Side-chain replacements in an antibody Fv against a Blastocystis ubiquitin-like protein

The target was a ubiquitin-like protein from Blastocystis: MDFVAKKETGEAKPEGEDTIVIRVCDSEGNNVHFRVKSNTKMKKVFKNYSSKMGRDQSYFRFMYDGRCIGQDDTPESLGMEDGDHIDCELEQVGGF

The starting Fv, with heavy (HC) and light (LC) chains each numbered sequentially, was: VH: EVQLQQSGPELVQPGASVKISCKTSGYDFTYYLMHWVKQSHGKSLEWIGGIMPLYDETSYKQSFKDKATLTVDKSSSTAYMELNSLTSEDSAVYYCATGLPGYWGQGTLVTVSA VL: DILLTQSPAILSVSPGERVSFSCRASQSVSIKLHWFQQRINGSPRLLIEYATSLKSGIPSRFSGSGSGTDFTLTINSVESEDIADYYCQQTLSTPTTFGSGTKLEIK

Co-folded model of the target and the binder:
Amino acid sequence: MDFVAKKETGEAKPEGEDTIVIRVCDSEGNNVHFRVKSNTKMKKVFKNYSSKMGRDQSYFRFMYDGRCIGQDDTPESLGMEDGDHIDCELEQVGGF
Amino acid sequence: EVQLQQSGPELVQPGASVKISCKTSGYDFTYYLMHWVKQSHGKSLEWIGGIMPLYDETSYKQSFKDKATLTVDKSSSTAYMELNSLTSEDSAVYYCATGLPGYWGQGTLVTVSA
Amino acid sequence: DILLTQSPAILSVSPGERVSFSCRASQSVSIKLHWFQQRINGSPRLLIEYATSLKSGIPSRFSGSGSGTDFTLTINSVESEDIADYYCQQTLSTPTTFGSGTKLEIK
Repeated sequence: MDFVAKKETGEAKPEGEDTIVIRVCDSEGNNVHFRVKSNTKMKKVFKNYSSKMGRDQSYFRFMYDGRCIGQDDTPESLGMEDGDHIDCELEQVGGF
Repeated sequence: EVQLQQSGPELVQPGASVKISCKTSGYDFTYYLMHWVKQSHGKSLEWIGGIMPLYDETSYKQSFKDKATLTVDKSSSTAYMELNSLTSEDSAVYYCATGLPGYWGQGTLVTVSA
Repeated sequence: DILLTQSPAILSVSPGERVSFSCRASQSVSIKLHWFQQRINGSPRLLIEYATSLKSGIPSRFSGSGSGTDFTLTINSVESEDIADYYCQQTLSTPTTFGSGTKLEIK
């Protein structure tokens, strides 16, 4: 079963000087793009992603370059750049 | 600066065990995956397994499940891999690597000889 | 396990030439395909992540393309320091797997 990511344009544009696009990639190869400020708390991204997937946030584990992402992390605290990827795994699977 | 410093080369006899250390600095050890990778002479890289220090959670490639044991000491930011029941097939360079992985240790040569 | 097949095993080119490395996956890995360089006696060095994203500090002569099952690493003008083995890695499925490698030689 594939999760269907909504892709209105296939790309996101910065809304302002401090916004970046991040791409959430799941284990089935789906990609969902988010435009965020560098100080946006990642829990907002996780909530929006989980809502799009129709699941509670606790169903997922989010990783940036092999780092577990905490609720209060930001793109800035993680050192993320525009176009960077986040890996999304199923928490119940416990996989890497 | 991210650094992963592995323990030195090991020359051991068949049937022995070895414990390789990987001391890290320059990043938040607790939150990053630590991978271990085998490279036999003249051969490709083979993933052994990984450990997430935050949860003390391990995953192993099936072929290494009875060969390798991964542990961490969060207080010293050090990861360990123990290889047991060594045979000549285990002679290789072993790497620790963190992240995706994007940062690698210098490698530890293990030589198993009669 | 997902098999990554790299071809050819050896590439031999002159300085300044364009060279391409092929990596084929036994099933789709989407964009979760990464490229590494390993110089003699060195550790692997990440060049390209997620098929196309050049890591900070990697020369712009390196680029990556592809998705799904077919991936290419390209050096648009080979330099002598590029003598190395090159590996692809997929991170879609556990266990993560590496290709068999392609050795780059400079004539």

All structures and binding outcomes here were predicted by computation, and none was measured.

1. HC T58→D and HC G99→E changed residues that only grazed the target, T58 at F96 and G99 at D65 and G66. The candidate ranked far worse than the start, which remained the working design. No reliable complex was obtained, though repulsion between the new glutamate and target D65 was one plausible cause.

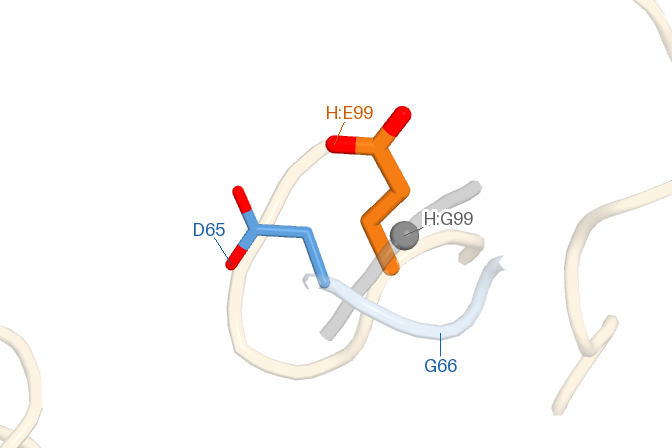
HC G99→E beside target D65 and G66, with the old side chain gray, the new one orange and target residues blue. These views use one predicted model apiece and draw its polar contacts as dashes; the discussion ignores those that don't recur across predictions.

2. LC S30→H replaced a serine hydrogen-bonded to the target G29 backbone, and LC Y50→T replaced a tyrosine that lay against target H85 and D87 and hydrogen-bonded to D87. The pair was predicted to be very damaging. The binding geometry became uncertain; threonine probably could not match the tyrosine's reach, although the histidine may also have contributed.

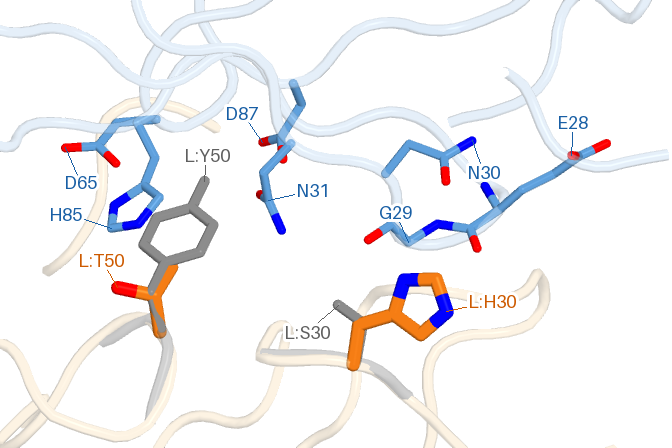
LC Y50→T and S30→H, overlaid on the earlier pose near target G29, H85 and D87.

3. HC G102→R added a side chain at a CDR-H3 position with no consistent target contact. This candidate was predicted to bind more tightly and became the working design. The arginine formed a salt bridge with target D65, suggesting that this acidic loop residue benefited from a positive partner.

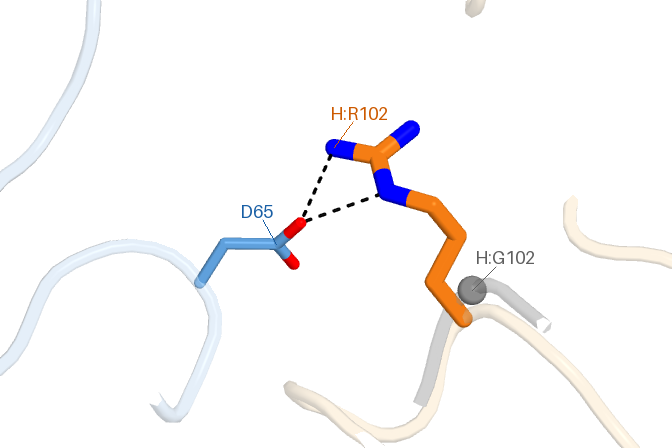
HC G102→R beside target D65.

4. LC Y50→E removed the ring resting on target H85 and D87, while LC T96→L changed a residue without a steady partner. The calculation strongly disfavored the pair. It gave no dependable structure, but exchanging an aromatic hydrogen-bond donor for a carboxylate beside target D87 was a likely liability.

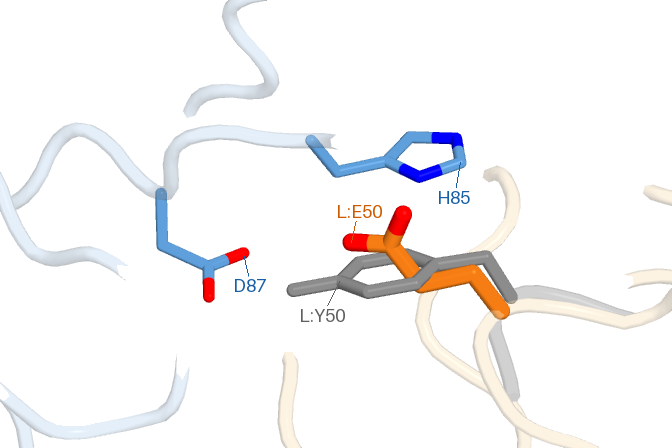
LC Y50→E, overlaid on the earlier pose near target H85 and D87.

5. LC T94→K replaced a CDR-L3 threonine hydrogen-bonded to the backbone of target F96. It was predicted to be tolerated, without benefit, and was not kept. The lysine made a salt bridge to target E89 and touched G95 and F96, but LC K32 lost its own bridge to that glutamate. One lysine apparently just took over from another.

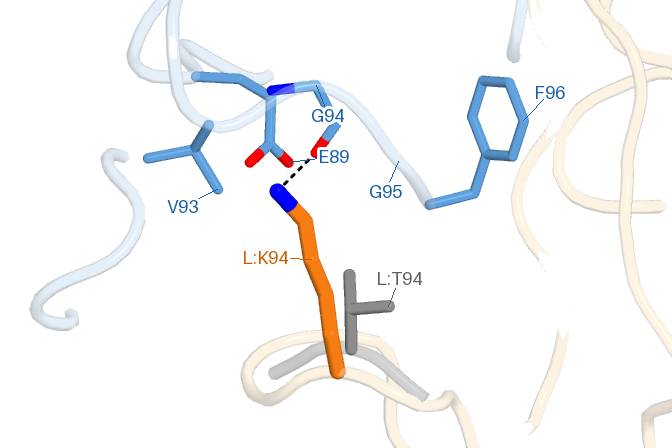
LC T94→K among target E89, G95 and F96.

6. HC Y32→R replaced a CDR-H1 ring lying against target R67. The ranking hardly moved, and the tyrosine stayed. The arginine engaged target D65 through a salt bridge and a backbone hydrogen bond, but also sat close to the positive R67. That repulsion may have offset the new bonds.

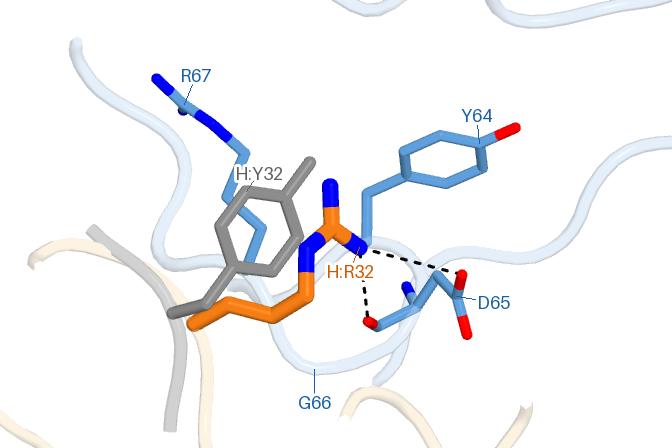
HC Y32→R beside target D65, G66 and R67.

7. HC Y32→H put a smaller ring in place of the same partner of target R67. It was computed to be neutral and was not adopted. Histidine preserved the packing, which suggested that this contact did not require tyrosine's size or hydroxyl.

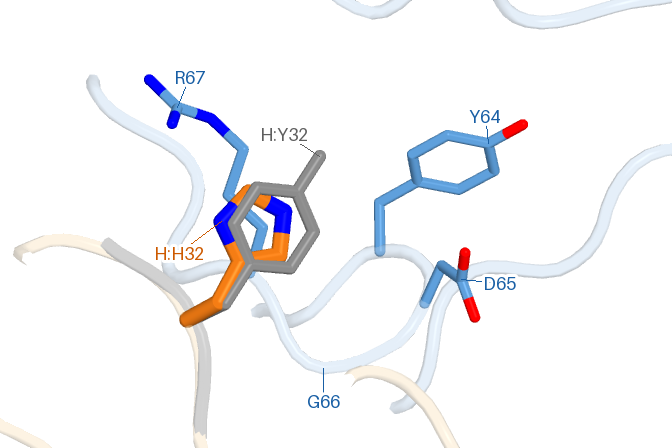
HC Y32→H beside target Y64 through R67.

8. HC L100→W enlarged a CDR-H3 residue that lightly brushed target D65, G66 and D87. The candidate was predicted to bind much more weakly. Tryptophan gained packing and a backbone hydrogen bond with target D65, but packing was lost between HC L33 and target G66, HC L54 and target C68, and LC Y50 and target D87. The bulky indole probably shifted the target against both chains.

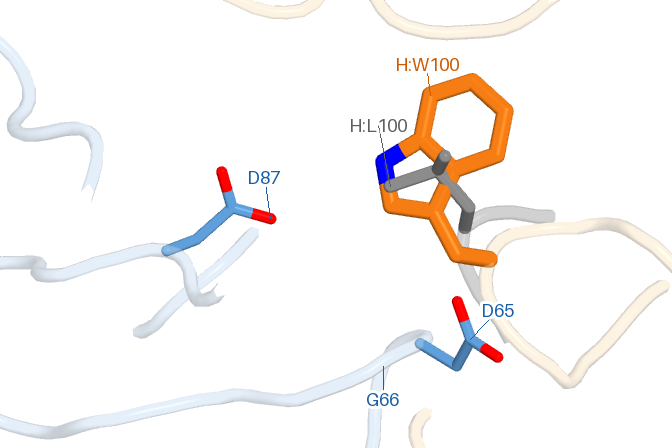
HC L100→W near target D65, G66 and D87.

9. HC Y32→E and LC Y50→D exchanged two tyrosines for acids, the first at target R67 and the second at target H85 and D87. The result was computed to be highly unfavorable. With no trustworthy pose, the cause remained uncertain, but each acid could have met a like charge, at target D65 and D87 respectively.

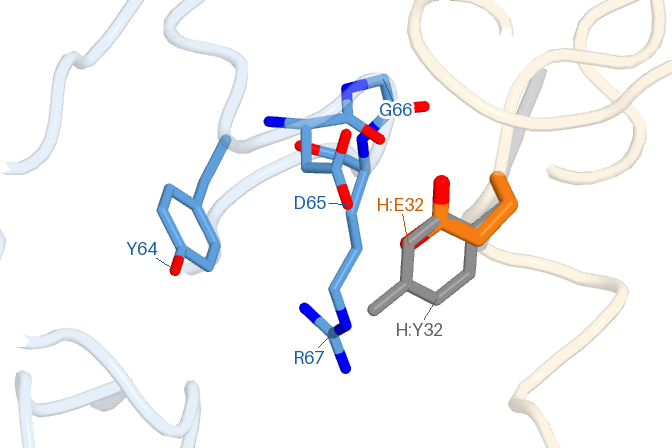
HC Y32→E, overlaid on the earlier pose near target D65 and R67.

10. HC M52→Q changed a residue touching target C68, and LC S30→L removed the hydroxyl bonded to the target G29 backbone. The pair ranked level with the working design and was set aside. Glutamine still touched target C68, while leucine rested on target S27 and G29, perhaps making up for the hydrogen bond.

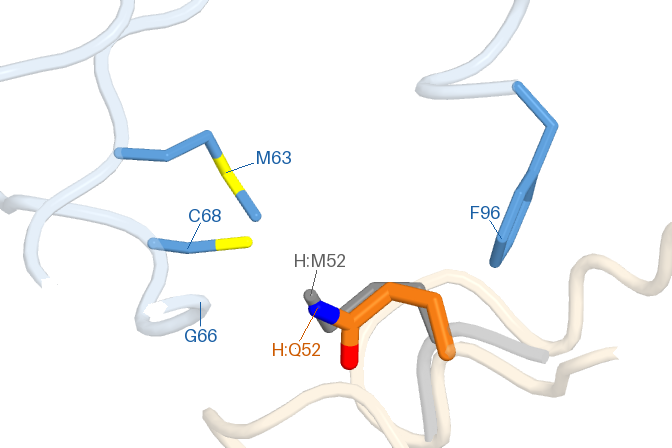
HC M52→Q near target M63, C68 and F96.

11. HC Y32→V and LC L92→I introduced beta-branched side chains at the contacts with target R67 and S27, respectively. Together they were predicted to be advantageous, and both entered the working design. Each kept its partner, while HC W47 lost contact with target F96 and LC S30 with target G29. These contacts did not explain the gain, and neither replacement could be credited alone.

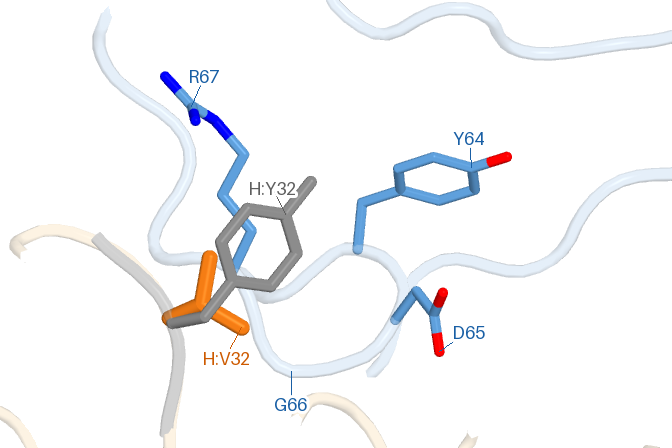
HC Y32→V beside target Y64 through R67.

12. HC M52→A trimmed a side chain touching target C68, and HC R102→K swapped the base paired with target D65. The combination was predicted to be tolerated, but brought no gain and was not retained. Lysine kept the salt bridge, and both the alanine and HC H35 now touched target F96. Positive charge seemed to be the useful feature at HC 102.

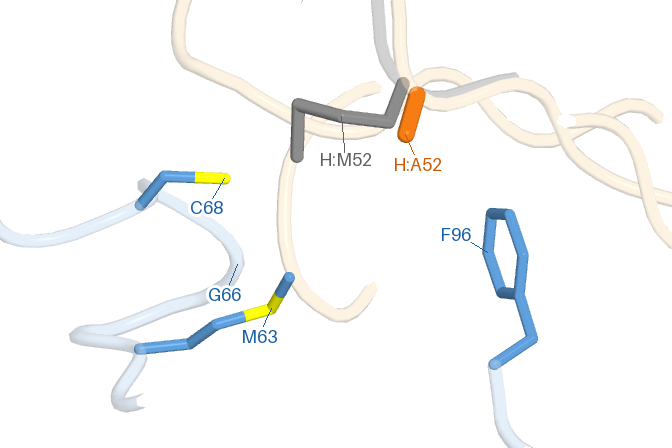
HC M52→A near target M63, C68 and F96.

13. HC Y55→T and HC E57→I replaced both CDR-H2 partners of target R61, a packing ring and a salt-bridging acid. The candidate ranked worse. Threonine made no lasting contact, isoleucine merely skimmed target F96, and HC L54 came away from target C68. Losing the hold on target R61 was the likely cost.

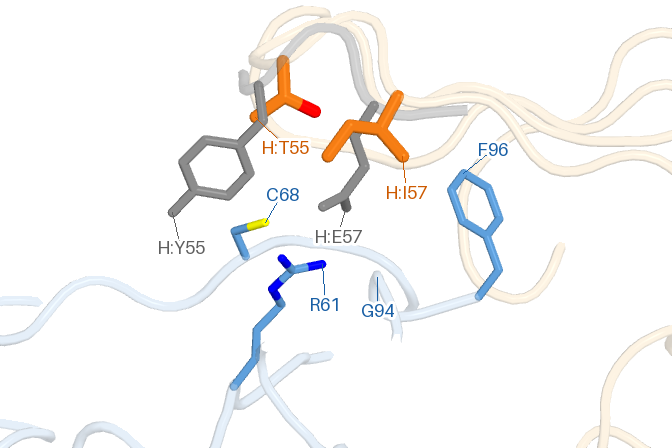
HC E57→I and Y55→T near target R61, C68 and F96.

14. HC D28→Q neutralized an acid then paired with target R67, and LC Y50→N put a short amide in place of the ring on target H85 and D87. Predicted binding was far weaker. No convincing complex emerged, as with every LC Y50 replacement. That pattern implicated the tyrosine, although it was never changed alone and the lost salt bridge may also have mattered.

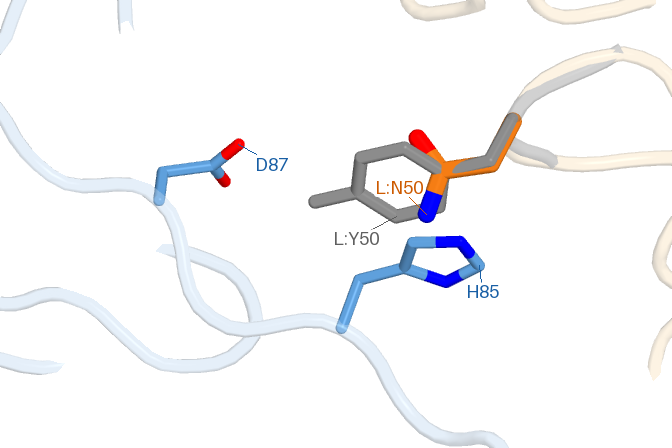
LC Y50→N, overlaid on the earlier pose near target H85 and D87.

15. HC V32→H changed the residue against target R67, while HC E57→D shortened the acid bridging to target R61. The calculation disfavored this candidate. Histidine maintained its packing, but aspartate made no bridge and only grazed target G95 and F96. Since histidine had been tolerated in an earlier background, the acid's shorter reach was the likelier cause.

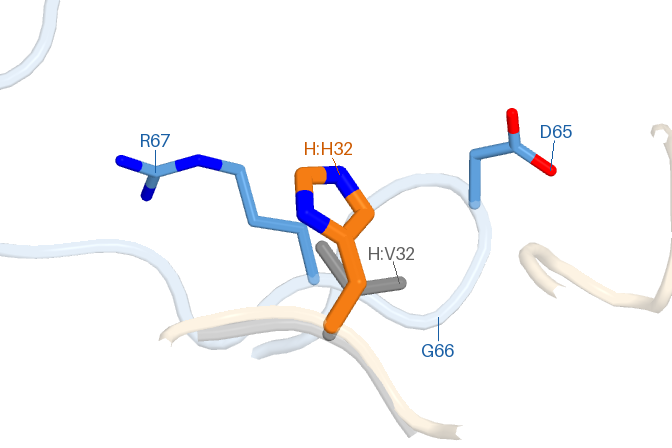
HC V32→H beside target D65, G66 and R67.

16. HC G99→S added a small side chain where glycine had just brushed target D65 and G66. It was computed to be unfavorable. Serine touched target D65 and hydrogen-bonded to its backbone, so the contacts did not account for the decline. Together with the first candidate, this hinted that the loop needed glycine's compactness or backbone freedom.

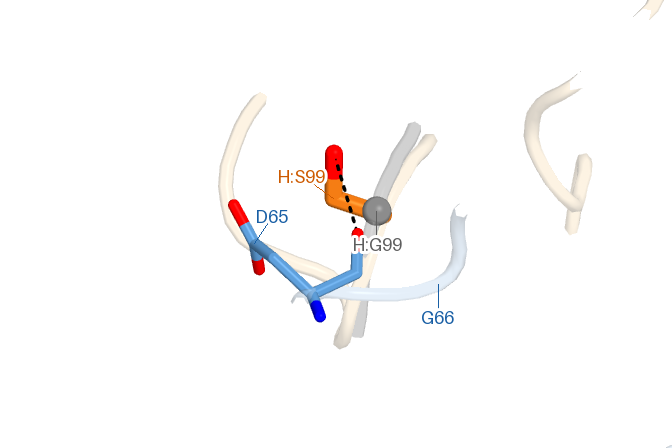
HC G99→S beside target D65 and G66.

17. HC V32→R and HC L54→I altered residues resting on target R67 and C68, respectively. The pair was predicted to be damaging. Arginine again bonded to target D65, but isoleucine had no stable contact, and HC L33 lost its packing against target M63. The lost hydrophobic contacts may have outweighed the added salt bridge.

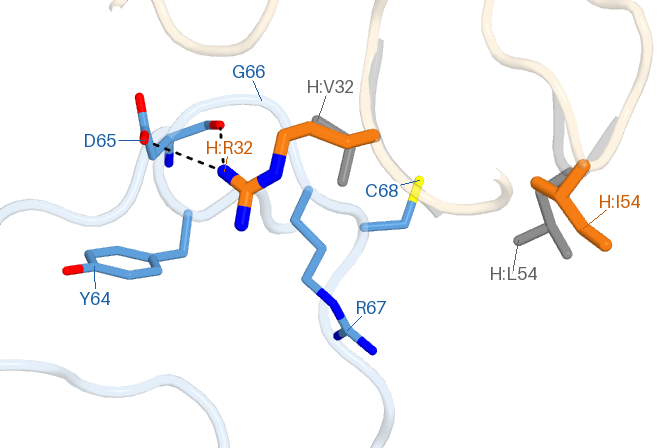
HC V32→R and L54→I near target D65, R67 and C68.

18. HC I51→T changed a residue at the fringe of target F96, and HC Y55→F removed the hydroxyl from the ring on target R61. The calculation favored the pair, and both were kept. Phenylalanine touched target C68 as well as R61, while threonine stayed peripheral. HC W47 regained target F96, and HC M52 left target C68. Better-seated aromatic rings were a plausible explanation, though the two replacements were not separated.

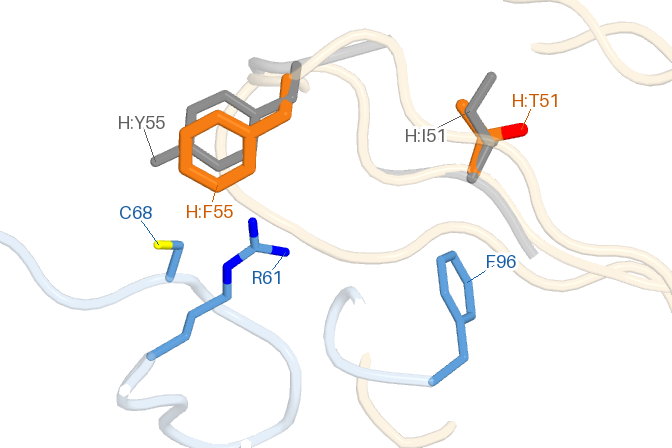
HC Y55→F and I51→T near target R61, C68 and F96.

The best design carried HC Y32→V, I51→T, Y55→F and G102→R with LC L92→I. It ranked far better than the start and had a confidently predicted interface: VH: EVQLQQSGPELVQPGASVKISCKTSGYDFTYVLMHWVKQSHGKSLEWIGGTMPLFDETSYKQSFKDKATLTVDKSSSTAYMELNSLTSEDSAVYYCATGLPRYWGQGTLVTVSA VL: DILLTQSPAILSVSPGERVSFSCRASQSVSIKLHWFQQRINGSPRLLIEYATSLKSGIPSRFSGSGSGTDFTLTINSVESEDIADYYCQQTISTPTTFGSGTKLEIK

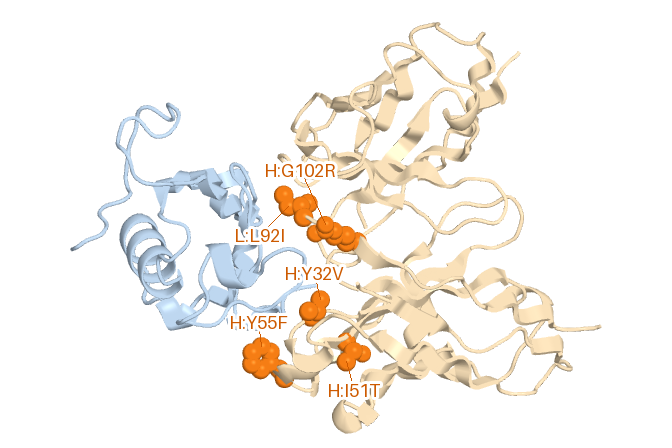
The final complex, with the target pale blue, the binder pale orange and side chains differing from the start shown as orange spheres.

The predictions favored a binder that answered the target's charges: a long basic side chain at HC 102 for target D65, and glutamate at HC 57 for target R61. The final model also paired HC D28 with target R67, and LC K32 with target D87 and E89. Only the gain at HC 102 was isolated by a single replacement.

For packing, they favored tyrosine at LC 50 against target H85 and D87, with leucine at HC 54 and an aromatic ring at HC 55 over target C68 and R61. HC Y31 and L33 held the target backbone at C68 and G66, while HC L33, H35, W47 and S59 surrounded target F96. HC 32 and 52 accepted varied side chains.

The calculations disfavored enlarging HC G99 or L100, as well as candidates that put smaller polar or acidic residues at LC 50 or gave up the salt bridge to target R61. New polar bonds brought no predicted benefit when they came at the expense of established packing or salt bridges.